A methionine, with its flexible, sulfur-bearing side chain, sits on a helix in the site targeted on Peroxiredoxin-2B. Around it lie prolines, small polar residues and lysines, along with loops that supply aromatic rings and a glutamate. The binder is a 94-residue helical minibinder.

Target sequence: MAPIAVGDVVPDGTISFFDENDQLQTASVHSLAAGKKVILFGVPGAFTPTCSMKHVPGFIEKAEELKSKGVDEIICFSVNDPFVMKAWGKTYPENKHVKFVADGSGEYTHLLGLELDLKDKGLGVRSRRFALLLDDLKVTVANVESGGEFTVSSADDILKAL

Starting binder sequence: SPDLVLTPEDKRFFRDALDRAFRMAETVDYSDEELEELEDELKRIKAETEKPRVMQVAVNLLLILELAREARQGPVDPRELREYRAILEKKINQ

Predicted starting complex, target first:
Amino acid sequence: MAPIAVGDVVPDGTISFFDENDQLQTASVHSLAAGKKVILFGVPGAFTPTCSMKHVPGFIEKAEELKSKGVDEIICFSVNDPFVMKAWGKTYPENKHVKFVADGSGEYTHLLGLELDLKDKGLGVRSRRFALLLDDLKVTVANVESGGEFTVSSADDILKAL
Amino acid sequence: SPDLVLTPEDKRFFRDALDRAFRMAETVDYSDEELEELEDELKRIKAETEKPRVMQVAVNLLLILELAREARQGPVDPRELREYRAILEKKINQ
């Protein structure tokens, strides 16, 4: 799959998460993001150092500023199951705005063209690190890392485009 | 929020735990028993605490211990360790 790029409409696909009532949901990406300005940012794995200590905290810290500039939803995405994503999200008690979603099969990551092979690290096939800004499903910003680096995909990098 | 503030006792413990964890990750000069002792202590705190900041710092220090294990297979980038240390020091000292 070619990597998702600015100007693309994101593919539809299914992701999962536990909602605010602690109920397991599966949802269409199109249903979640249609008609909205959405940040979808992805990490190679929950409970890993850069993801846990830099990427996610950056979006949590900037979330109110991002929403003040018109962002409706801020979604953290990973190739993990929804139970792992729920447990990981609970380690951020200060979080008010970032939603944690799971691509447990890796199928949506494949559709985005953002797969990262980490089998040699014992992680299997994961996603590259990224941050997308969507406007009614259309990609307006695509800050995609070549792998697990954290150089272009921060909350501050998205803020530059708003 | 009072739930995001560490007591002086918590700060003393976590400053010591931070120094121990980062020394292990930076130097790789530690026994399995030394690492496991700190790991078990942090896991107990994570499981028992009702304080969100205590839980958060314990989880992050457990991640540093995992880096210390990985460092046996090849050094962790010292710049990354310094950045992680600075982040956790801020959380502990707030």
């Amino acid at each position: 799959m070619a990597p998702i790029a600015v100007g693309d409409v994101v593919p539809d696909g299914t992701i999962s998460f536990f909602d605010e009532n602690d109920q397991l949901q599966t949802a269409s990406v199109h249903s979640l993001a249609a008609g909205k300005k959405v940040i979808l940012f992805g990490v190679p794995g929950a409970f890993t150092p850069t993801c846990s200590m830099k990427h996610v905290p950056g979006f949590i810290e900037k979330a109110e500023e991002l929403k003040s500039k018109g962002v409706d939803e801020i979604i953290c995405f990973s190739v993990n199951d929804p139970f792992v994503m729920k447990a990981w999200g609970k380690t951020y008690p200060e979080n008010k705005h970032v939603k944690f979603v799971a691509d447990g099969s890796g199928e949506y990551t494949h559709l985005l063209g953002l797969e990262l092979d980490l089998k040699d690290k014992g992680l299997g096939v994961r996603s590259r690190r990224f941050a997308l800004l969507l406007d009614d499903l259309k990609v307006t910003v695509a800050n995609v890392e070549s792998g697990g680096e954290f150089t272009v995909s921060s909350a501050d990098d998205i803020l530059k485009a708003l | 929020s009072p739930d995001l503030v560490l007591t002086p006792e918590d700060k003393r413990f976590f400053r010591d735990a931070l120094d121990r964890a980062f020394r292990m990750a930076e130097t790789v000069d530690y026994s399995d028993e030394e690492l496991e002792e700190l790991e078990d202590e942090l896991k107990r705190i994570k499981a028992e605490t009702e304080k969100p900041r205590v839980m958060q710092v314990a989880v992050n220090l457990l991640l540093i211990l995992e880096l210390a294990r990985e460092a046996r297979q090849g050094p962790v980038d010292p710049r990354e360790l310094r950045e992680y240390r600075a982040i956790l020091e801020k959380k502990i000292n707030q």

That methionine is target Met53. The binder meets it and its surroundings mainly through helices 3 and 4. Each mutant below is made from, and compared with, the working design, meaning the best design so far. All structures are models, and every effect on binding is a computed estimate that no experiment has checked.

## Mutant 1

Problem: Binder Asn60, on helix 3, rests against target Met53. On helix 4, Glu83 forms a salt bridge with target Lys54, and Ile87 grazes Met53 and Lys54. What does N60I+E83A+I87R do?

Solution: Predicted binding is much weaker, and no reliable bound arrangement emerges. Removing an acid and adding a positive charge near Lys54 may turn attraction into repulsion, but the swaps cannot be judged separately. The starting binder remains the working design.

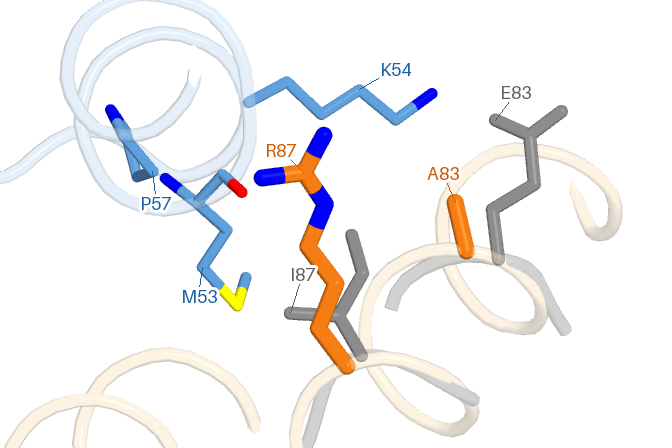
I87R and E83A are laid onto the earlier design's pose, with old side chains gray, new ones orange, and target Met53, Lys54 and Pro57 blue. These views use one predicted model apiece and draw its polar contacts as dashes; the text counts only contacts that most of the models share.

## Mutant 2

Problem: Binder Met55, on helix 3, has no lasting contact with the target, while Ile64 on the same helix and Leu88 on helix 4 both touch target Met53. How does M55F+I64L+L88F fare?

Solution: The combination is expected to reduce affinity sharply and is dropped. The binder can no longer be placed with confidence. All three positions stay hydrophobic, which suggests a problem of shape, though the responsible swap is unknown.

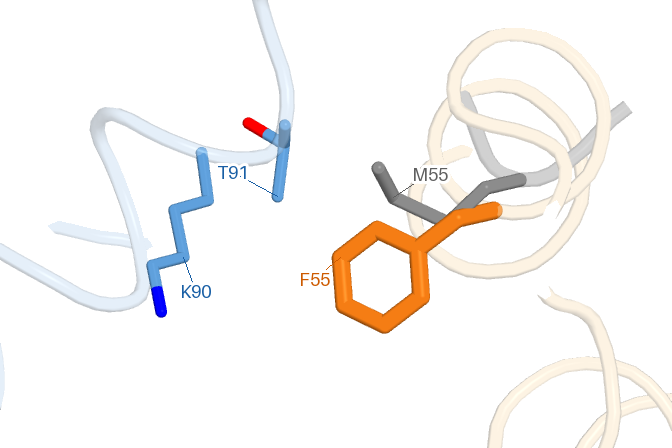
M55F is shown with target Lys90 and Thr91.

## Mutant 3

Problem: L88Y alone puts a phenol ring where binder Leu88 meets target Met53. What follows?

Solution: This swap is predicted to be strongly deleterious, so Leu88 stays. The complex becomes too uncertain to read contacts from. The space beside Met53 probably suits a compact aliphatic group better than a long, rigid ring with a polar tip.

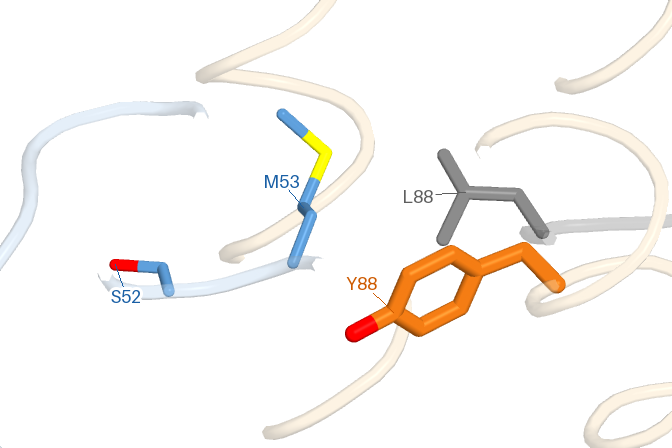
L88Y is shown with target Ser52 and Met53.

## Mutant 4

Problem: M55K gives binder helix 3 a positive charge at a position with no steady target partner. Does predicted binding change?

Solution: It is about the same, and the working design keeps Met55. The lysine finds no lasting partner either, although neighboring binder Gln56 now leans on target Thr91. Position 55 seems exposed enough for a charge to remain in water.

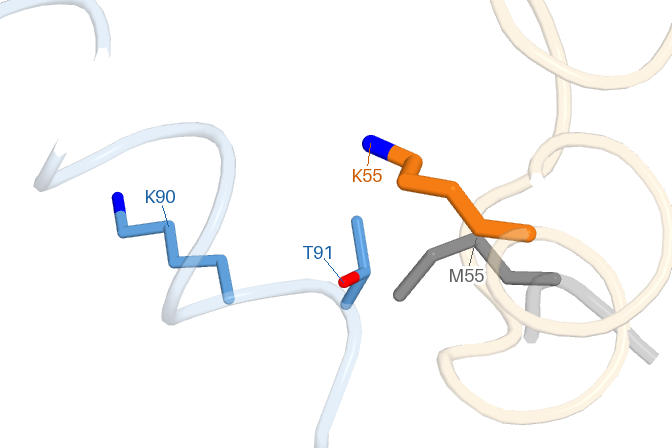
M55K appears alongside target Lys90 and Thr91.

## Mutant 5

Problem: Binder Asn60 holds a small polar amide against target Met53. What happens when N60F replaces it with an aromatic ring?

Solution: The swap is expected to enhance affinity and enters the working design. Phe60 keeps the Met53 contact and also reaches target Ser52 and Tyr92. Aromatic rings pack well against methionine and other rings, so the gain plausibly comes from covering more surface without burying an amide.

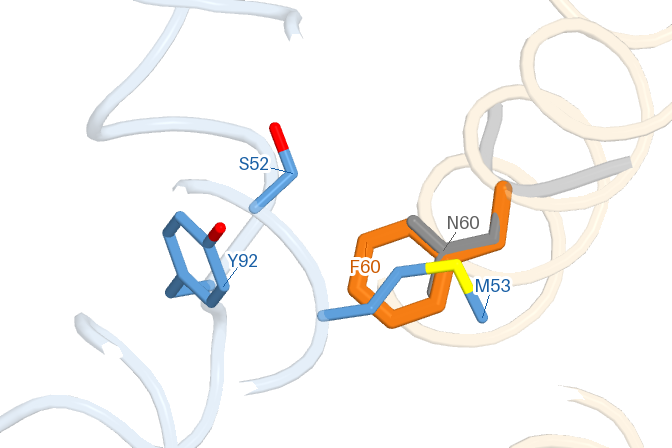
N60F is shown with target Ser52, Met53 and Tyr92.

## Mutant 6

Problem: Binder Ile64 touches target Met53, Glu83 pairs with target Lys54, and Ile87 brushes both. With Phe60 in place, what comes of I64L+E83A+I87M?

Solution: Predicted binding is far weaker, and the swaps are discarded. No dependable complex is obtained. Losing the salt bridge or shifting the side-chain branch beside Met53 could be responsible. E83A and I64L each appear in an earlier unfavorable combination, but neither is tested alone.

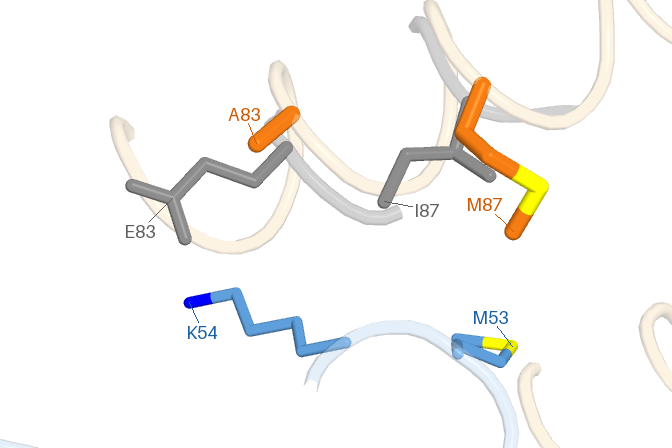
I87M and E83A are shown with target Met53 and Lys54.

## Mutant 7

Problem: Binder Leu67, on helix 3, lies against target Pro49. How does the larger side chain of L67F affect the design?

Solution: It is expected to reduce affinity, so Leu67 is retained. Phe67 still meets Pro49, but binder Phe60 loses touch with target Tyr92. The ring gains no new partner, and its bulk may nudge the helix out of position.

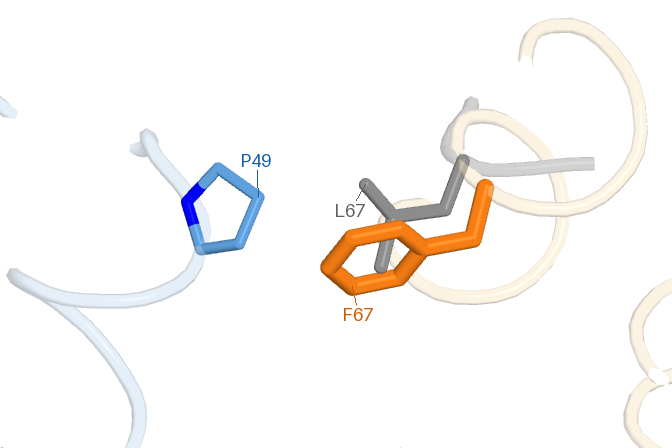
L67F appears beside target Pro49.

## Mutant 8

Problem: Binder Tyr84, on helix 4, lies across target Pro49, Met53 and Lys54 and hydrogen-bonds to Thr50. What is the effect of Y84K?

Solution: A large reduction in affinity is predicted, and the swap is rejected. The binder's placement becomes uncertain. Lysine lacks the ring's broad face and brings a positive charge near target Lys54, and either could account for the loss.

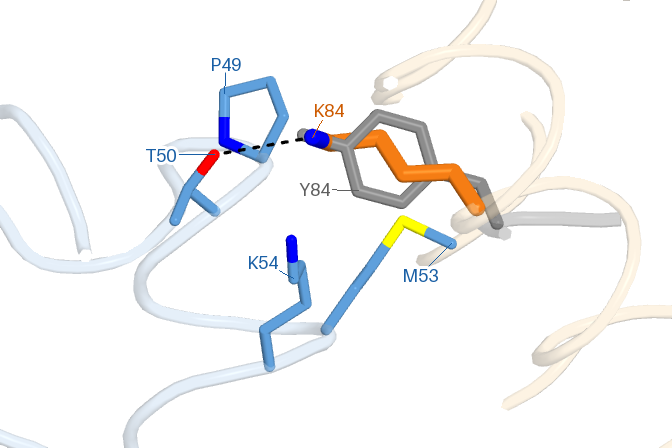
Y84K is shown with target Pro49, Thr50, Met53 and Lys54.

## Mutant 9

Problem: Binder Pro52, early in helix 3, sits against target Pro93. What does P52F do at this meeting of prolines?

Solution: Predicted binding becomes much weaker, so Pro52 stays. No trustworthy pose is available to inspect. Proline's small ring may fit closely here, and its restricted backbone may help define the start of the helix. Phenylalanine would reproduce neither feature.

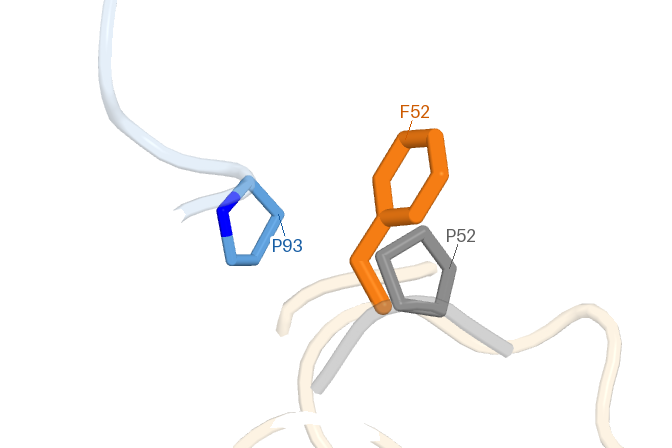
P52F appears beside target Pro93.

## Mutant 10

Problem: I64W+E83Q+I87Y enlarges binder Ile64, which touches target Met53, and neutralizes Glu83, the partner of target Lys54. It also puts a ring at Ile87, which skims both. What is the result?

Solution: The set is predicted to be highly deleterious and is not kept. With no convincing bound model, the cause stays open. Crowding by tryptophan near Met53 and loss of the charge pair are both reasonable suspects.

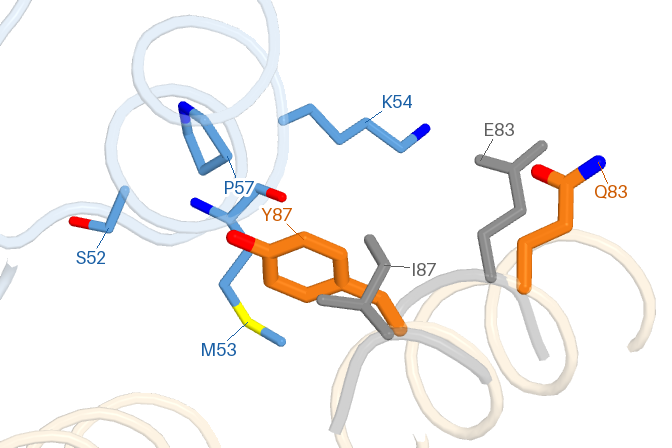
I87Y and E83Q are laid onto the earlier design's pose near target Ser52, Met53, Lys54 and Pro57.

## Mutant 11

Problem: In the working design, binder Leu63 on helix 3 contacts target Phe47, Thr48 and Pro49. How does L63F fare?

Solution: Affinity is expected to fall steeply, and Leu63 remains. The mutant has no well-defined position on the target. A plain phenyl ring may fit this partly polar stretch poorly, but there are no reliable contacts to confirm that.

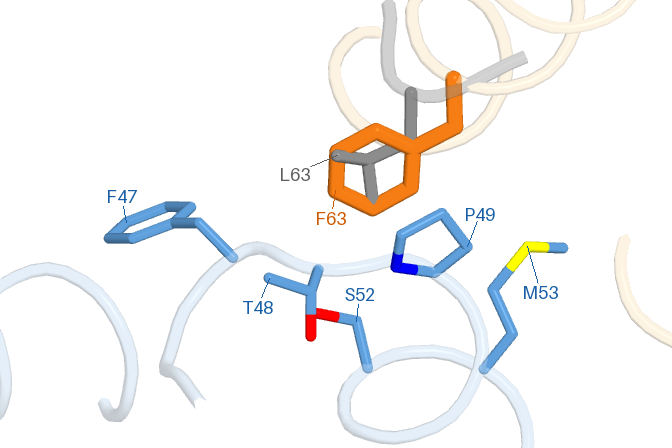
L63F is shown with target Phe47, Thr48, Pro49, Ser52 and Met53.

## Mutant 12

Problem: Y84F removes the hydroxyl from binder Tyr84, which hydrogen-bonds to target Thr50, and leaves the ring that covers Pro49, Met53 and Lys54. Which way does the prediction go?

Solution: Predicted binding is stronger, and Phe84 joins the working design. The ring keeps its partners and now packs against Thr50 in place of the hydrogen bond. Together with Y84K, this suggests that the ring is what matters. A hydrogen bond does not always repay the cost of taking a hydroxyl out of water.

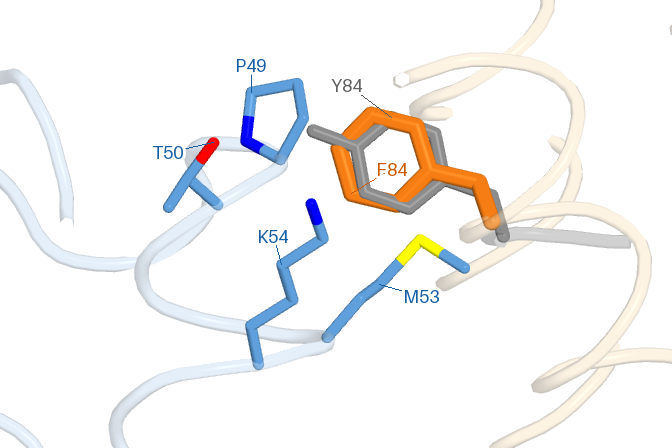
Y84F is shown with target Pro49, Thr50, Met53 and Lys54.

## Mutant 13

Problem: L67D exchanges the binder leucine resting on target Pro49 for a short, negatively charged side chain. What should be expected?

Solution: The swap is predicted to be neutral and is not carried forward. Asp67 only grazes Pro49, so close packing there appears to contribute little. The position may lie at the rim of the interface, where an acid can stay hydrated.

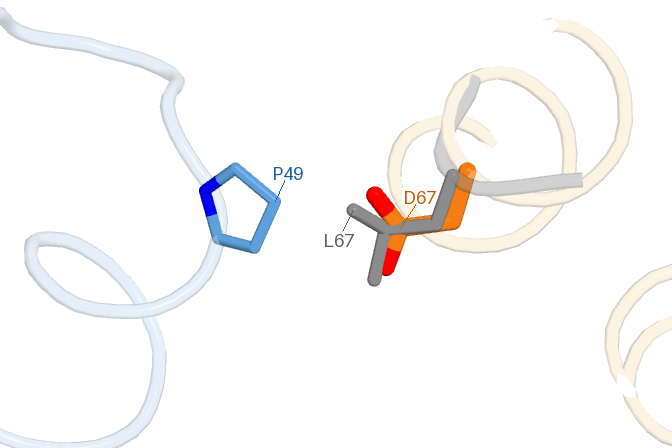
L67D appears beside target Pro49.

## Mutant 14

Problem: Binder Leu63 now touches target Phe47 and Thr48. What does L63Y, bringing both a ring and a hydroxyl, do here?

Solution: Predicted binding is essentially unchanged, so the working design keeps leucine. Tyr63 contacts target Phe47, Pro49, Ser52 and Met53 and hydrogen-bonds to Ser52. Binder Met55 gains target Thr91, but Val59 loses target Phe47 and Phe60 loses target Ser52, so gains and losses may cancel. The hydrogen bond could explain why tyrosine is tolerated where phenylalanine is not, although the two mutants also differ at position 84.

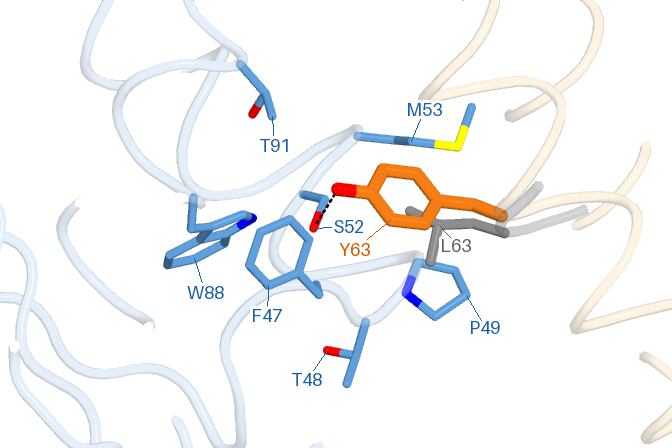
L63Y is shown with target Phe47, Thr48, Pro49, Ser52, Met53, Trp88 and Thr91.

## Mutant 15

Problem: Binder Phe60 nestles against target Ser52, Met53 and Tyr92. What happens when F60Y adds a hydroxyl?

Solution: The swap is expected to reduce affinity, and Phe60 stays. Tyr60 hydrogen-bonds to the Ser52 backbone and still touches Met53, but no longer reaches Tyr92. Binder Leu88 also loses Met53, while Met55 gains target Thr91. Satisfying the hydroxyl seems to cost more in packing than it returns.

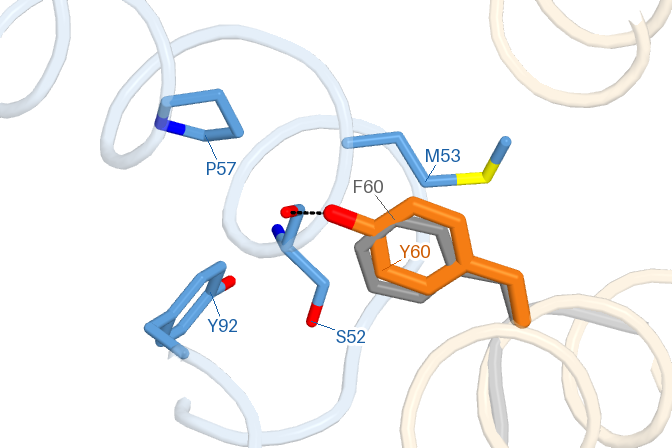
F60Y is shown with target Ser52, Met53, Pro57 and Tyr92.

## Mutant 16

Problem: L67F returns, now in a binder carrying Phe84, where Leu67 still rests on target Pro49. How does it fare in this setting?

Solution: Predicted binding is far weaker this time, and the swap is again set aside. Phe67 keeps the Pro49 contact, and the contacts do not explain the drop. Given the neutral aspartate, position 67 appears to tolerate lost bulk better than added bulk.

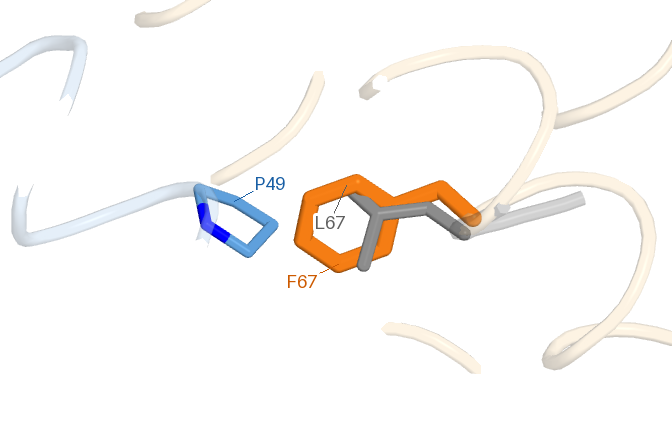
L67F is shown with target Pro49.

## Mutant 17

Problem: Binder Met55 still lacks a steady target contact. What does the small polar ring of M55H do?

Solution: It is predicted to be beneficial, and His55 becomes part of the working design. The histidine only brushes target Thr91, too lightly to explain the gain fully. A compact ring may suit this polar edge better than the long, flexible chains of methionine and lysine.

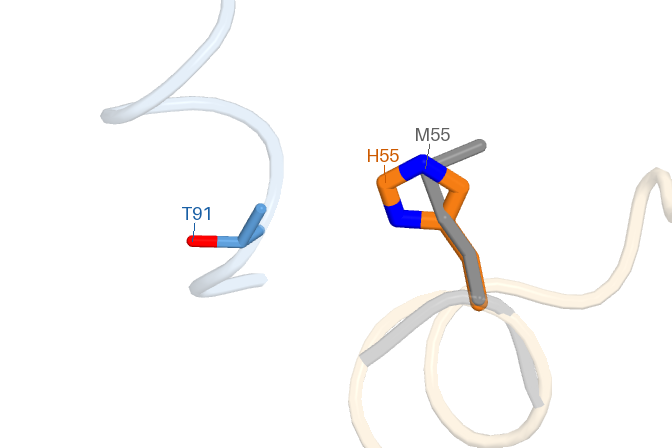
M55H appears beside target Thr91.

## Mutant 18

Problem: Binder Arg15, on helix 1, and Val28, in a loop, make no lasting contact with the target, while Leu88 touches target Met53. What comes of R15S+V28G+L88I?

Solution: Together the swaps are expected to enhance affinity, and all three are kept. Ile88 still meets Met53, and neither Ser15 nor Gly28 engages the target. Isoleucine's branching may improve the fit, or the other swaps may act through the binder's fold, but their effects cannot be separated.

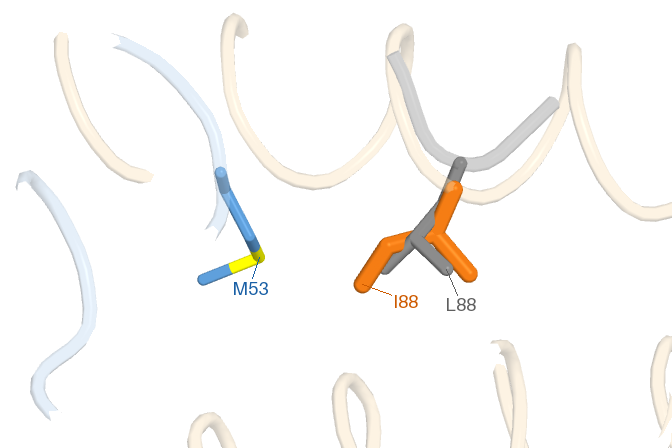
L88I appears beside target Met53.

## What the target wants

Mutant 18 is the best design overall. It carries R15S+V28G+M55H+N60F+Y84F+L88I, its interface is modeled with confidence, and its predicted binding is far stronger than that of the starting binder.

Final binder sequence: SPDLVLTPEDKRFFSDALDRAFRMAETGDYSDEELEELEDELKRIKAETEKPRVHQVAVFLLLILELAREARQGPVDPRELREFRAIIEKKINQ

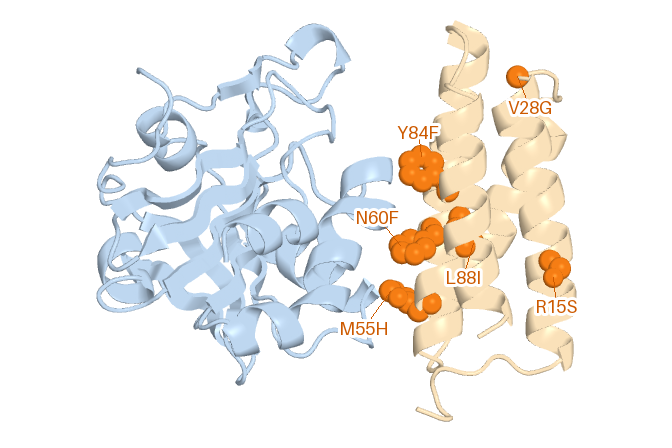
The final complex shows the target in pale blue and the binder in pale orange, with side chains that differ from the start as orange spheres.

The predictions favor a closely fitted hydrophobic cluster around target Met53. Phenylalanine suits binder position 60, where it also reaches target Ser52, Thr91 and Tyr92, and position 84, where it also covers target Pro49, Thr50 and Lys54. At both, it is preferred to tyrosine despite the hydrogen bond that tyrosine offers. Aliphatic binder residues Leu63, Ile64 and Ile88 complete the cluster, and Val59 extends it over target Phe47 and Thr91.

Around this core, the favored design keeps binder Leu4 and Pro52 against target Pro93 and has histidine at position 55. Charges are matched, with binder Glu83 opposite target Lys54, and binder Arg53 and Lys91 opposite target Glu94. Binder Gln56 hydrogen-bonds to target Glu94 and the Thr91 backbone, and binder Glu80 to target Thr50, though none of these polar links is tested alone.

The predictions argue against phenylalanine at binder positions 52, 63 and 67, tyrosine at 88 and lysine at 84. Every combination that alters Ile64 or Glu83 also weakens predicted binding, so both are safest left in place. The models reward aromatic rings at 60 and 84, with more compact side chains packed around them.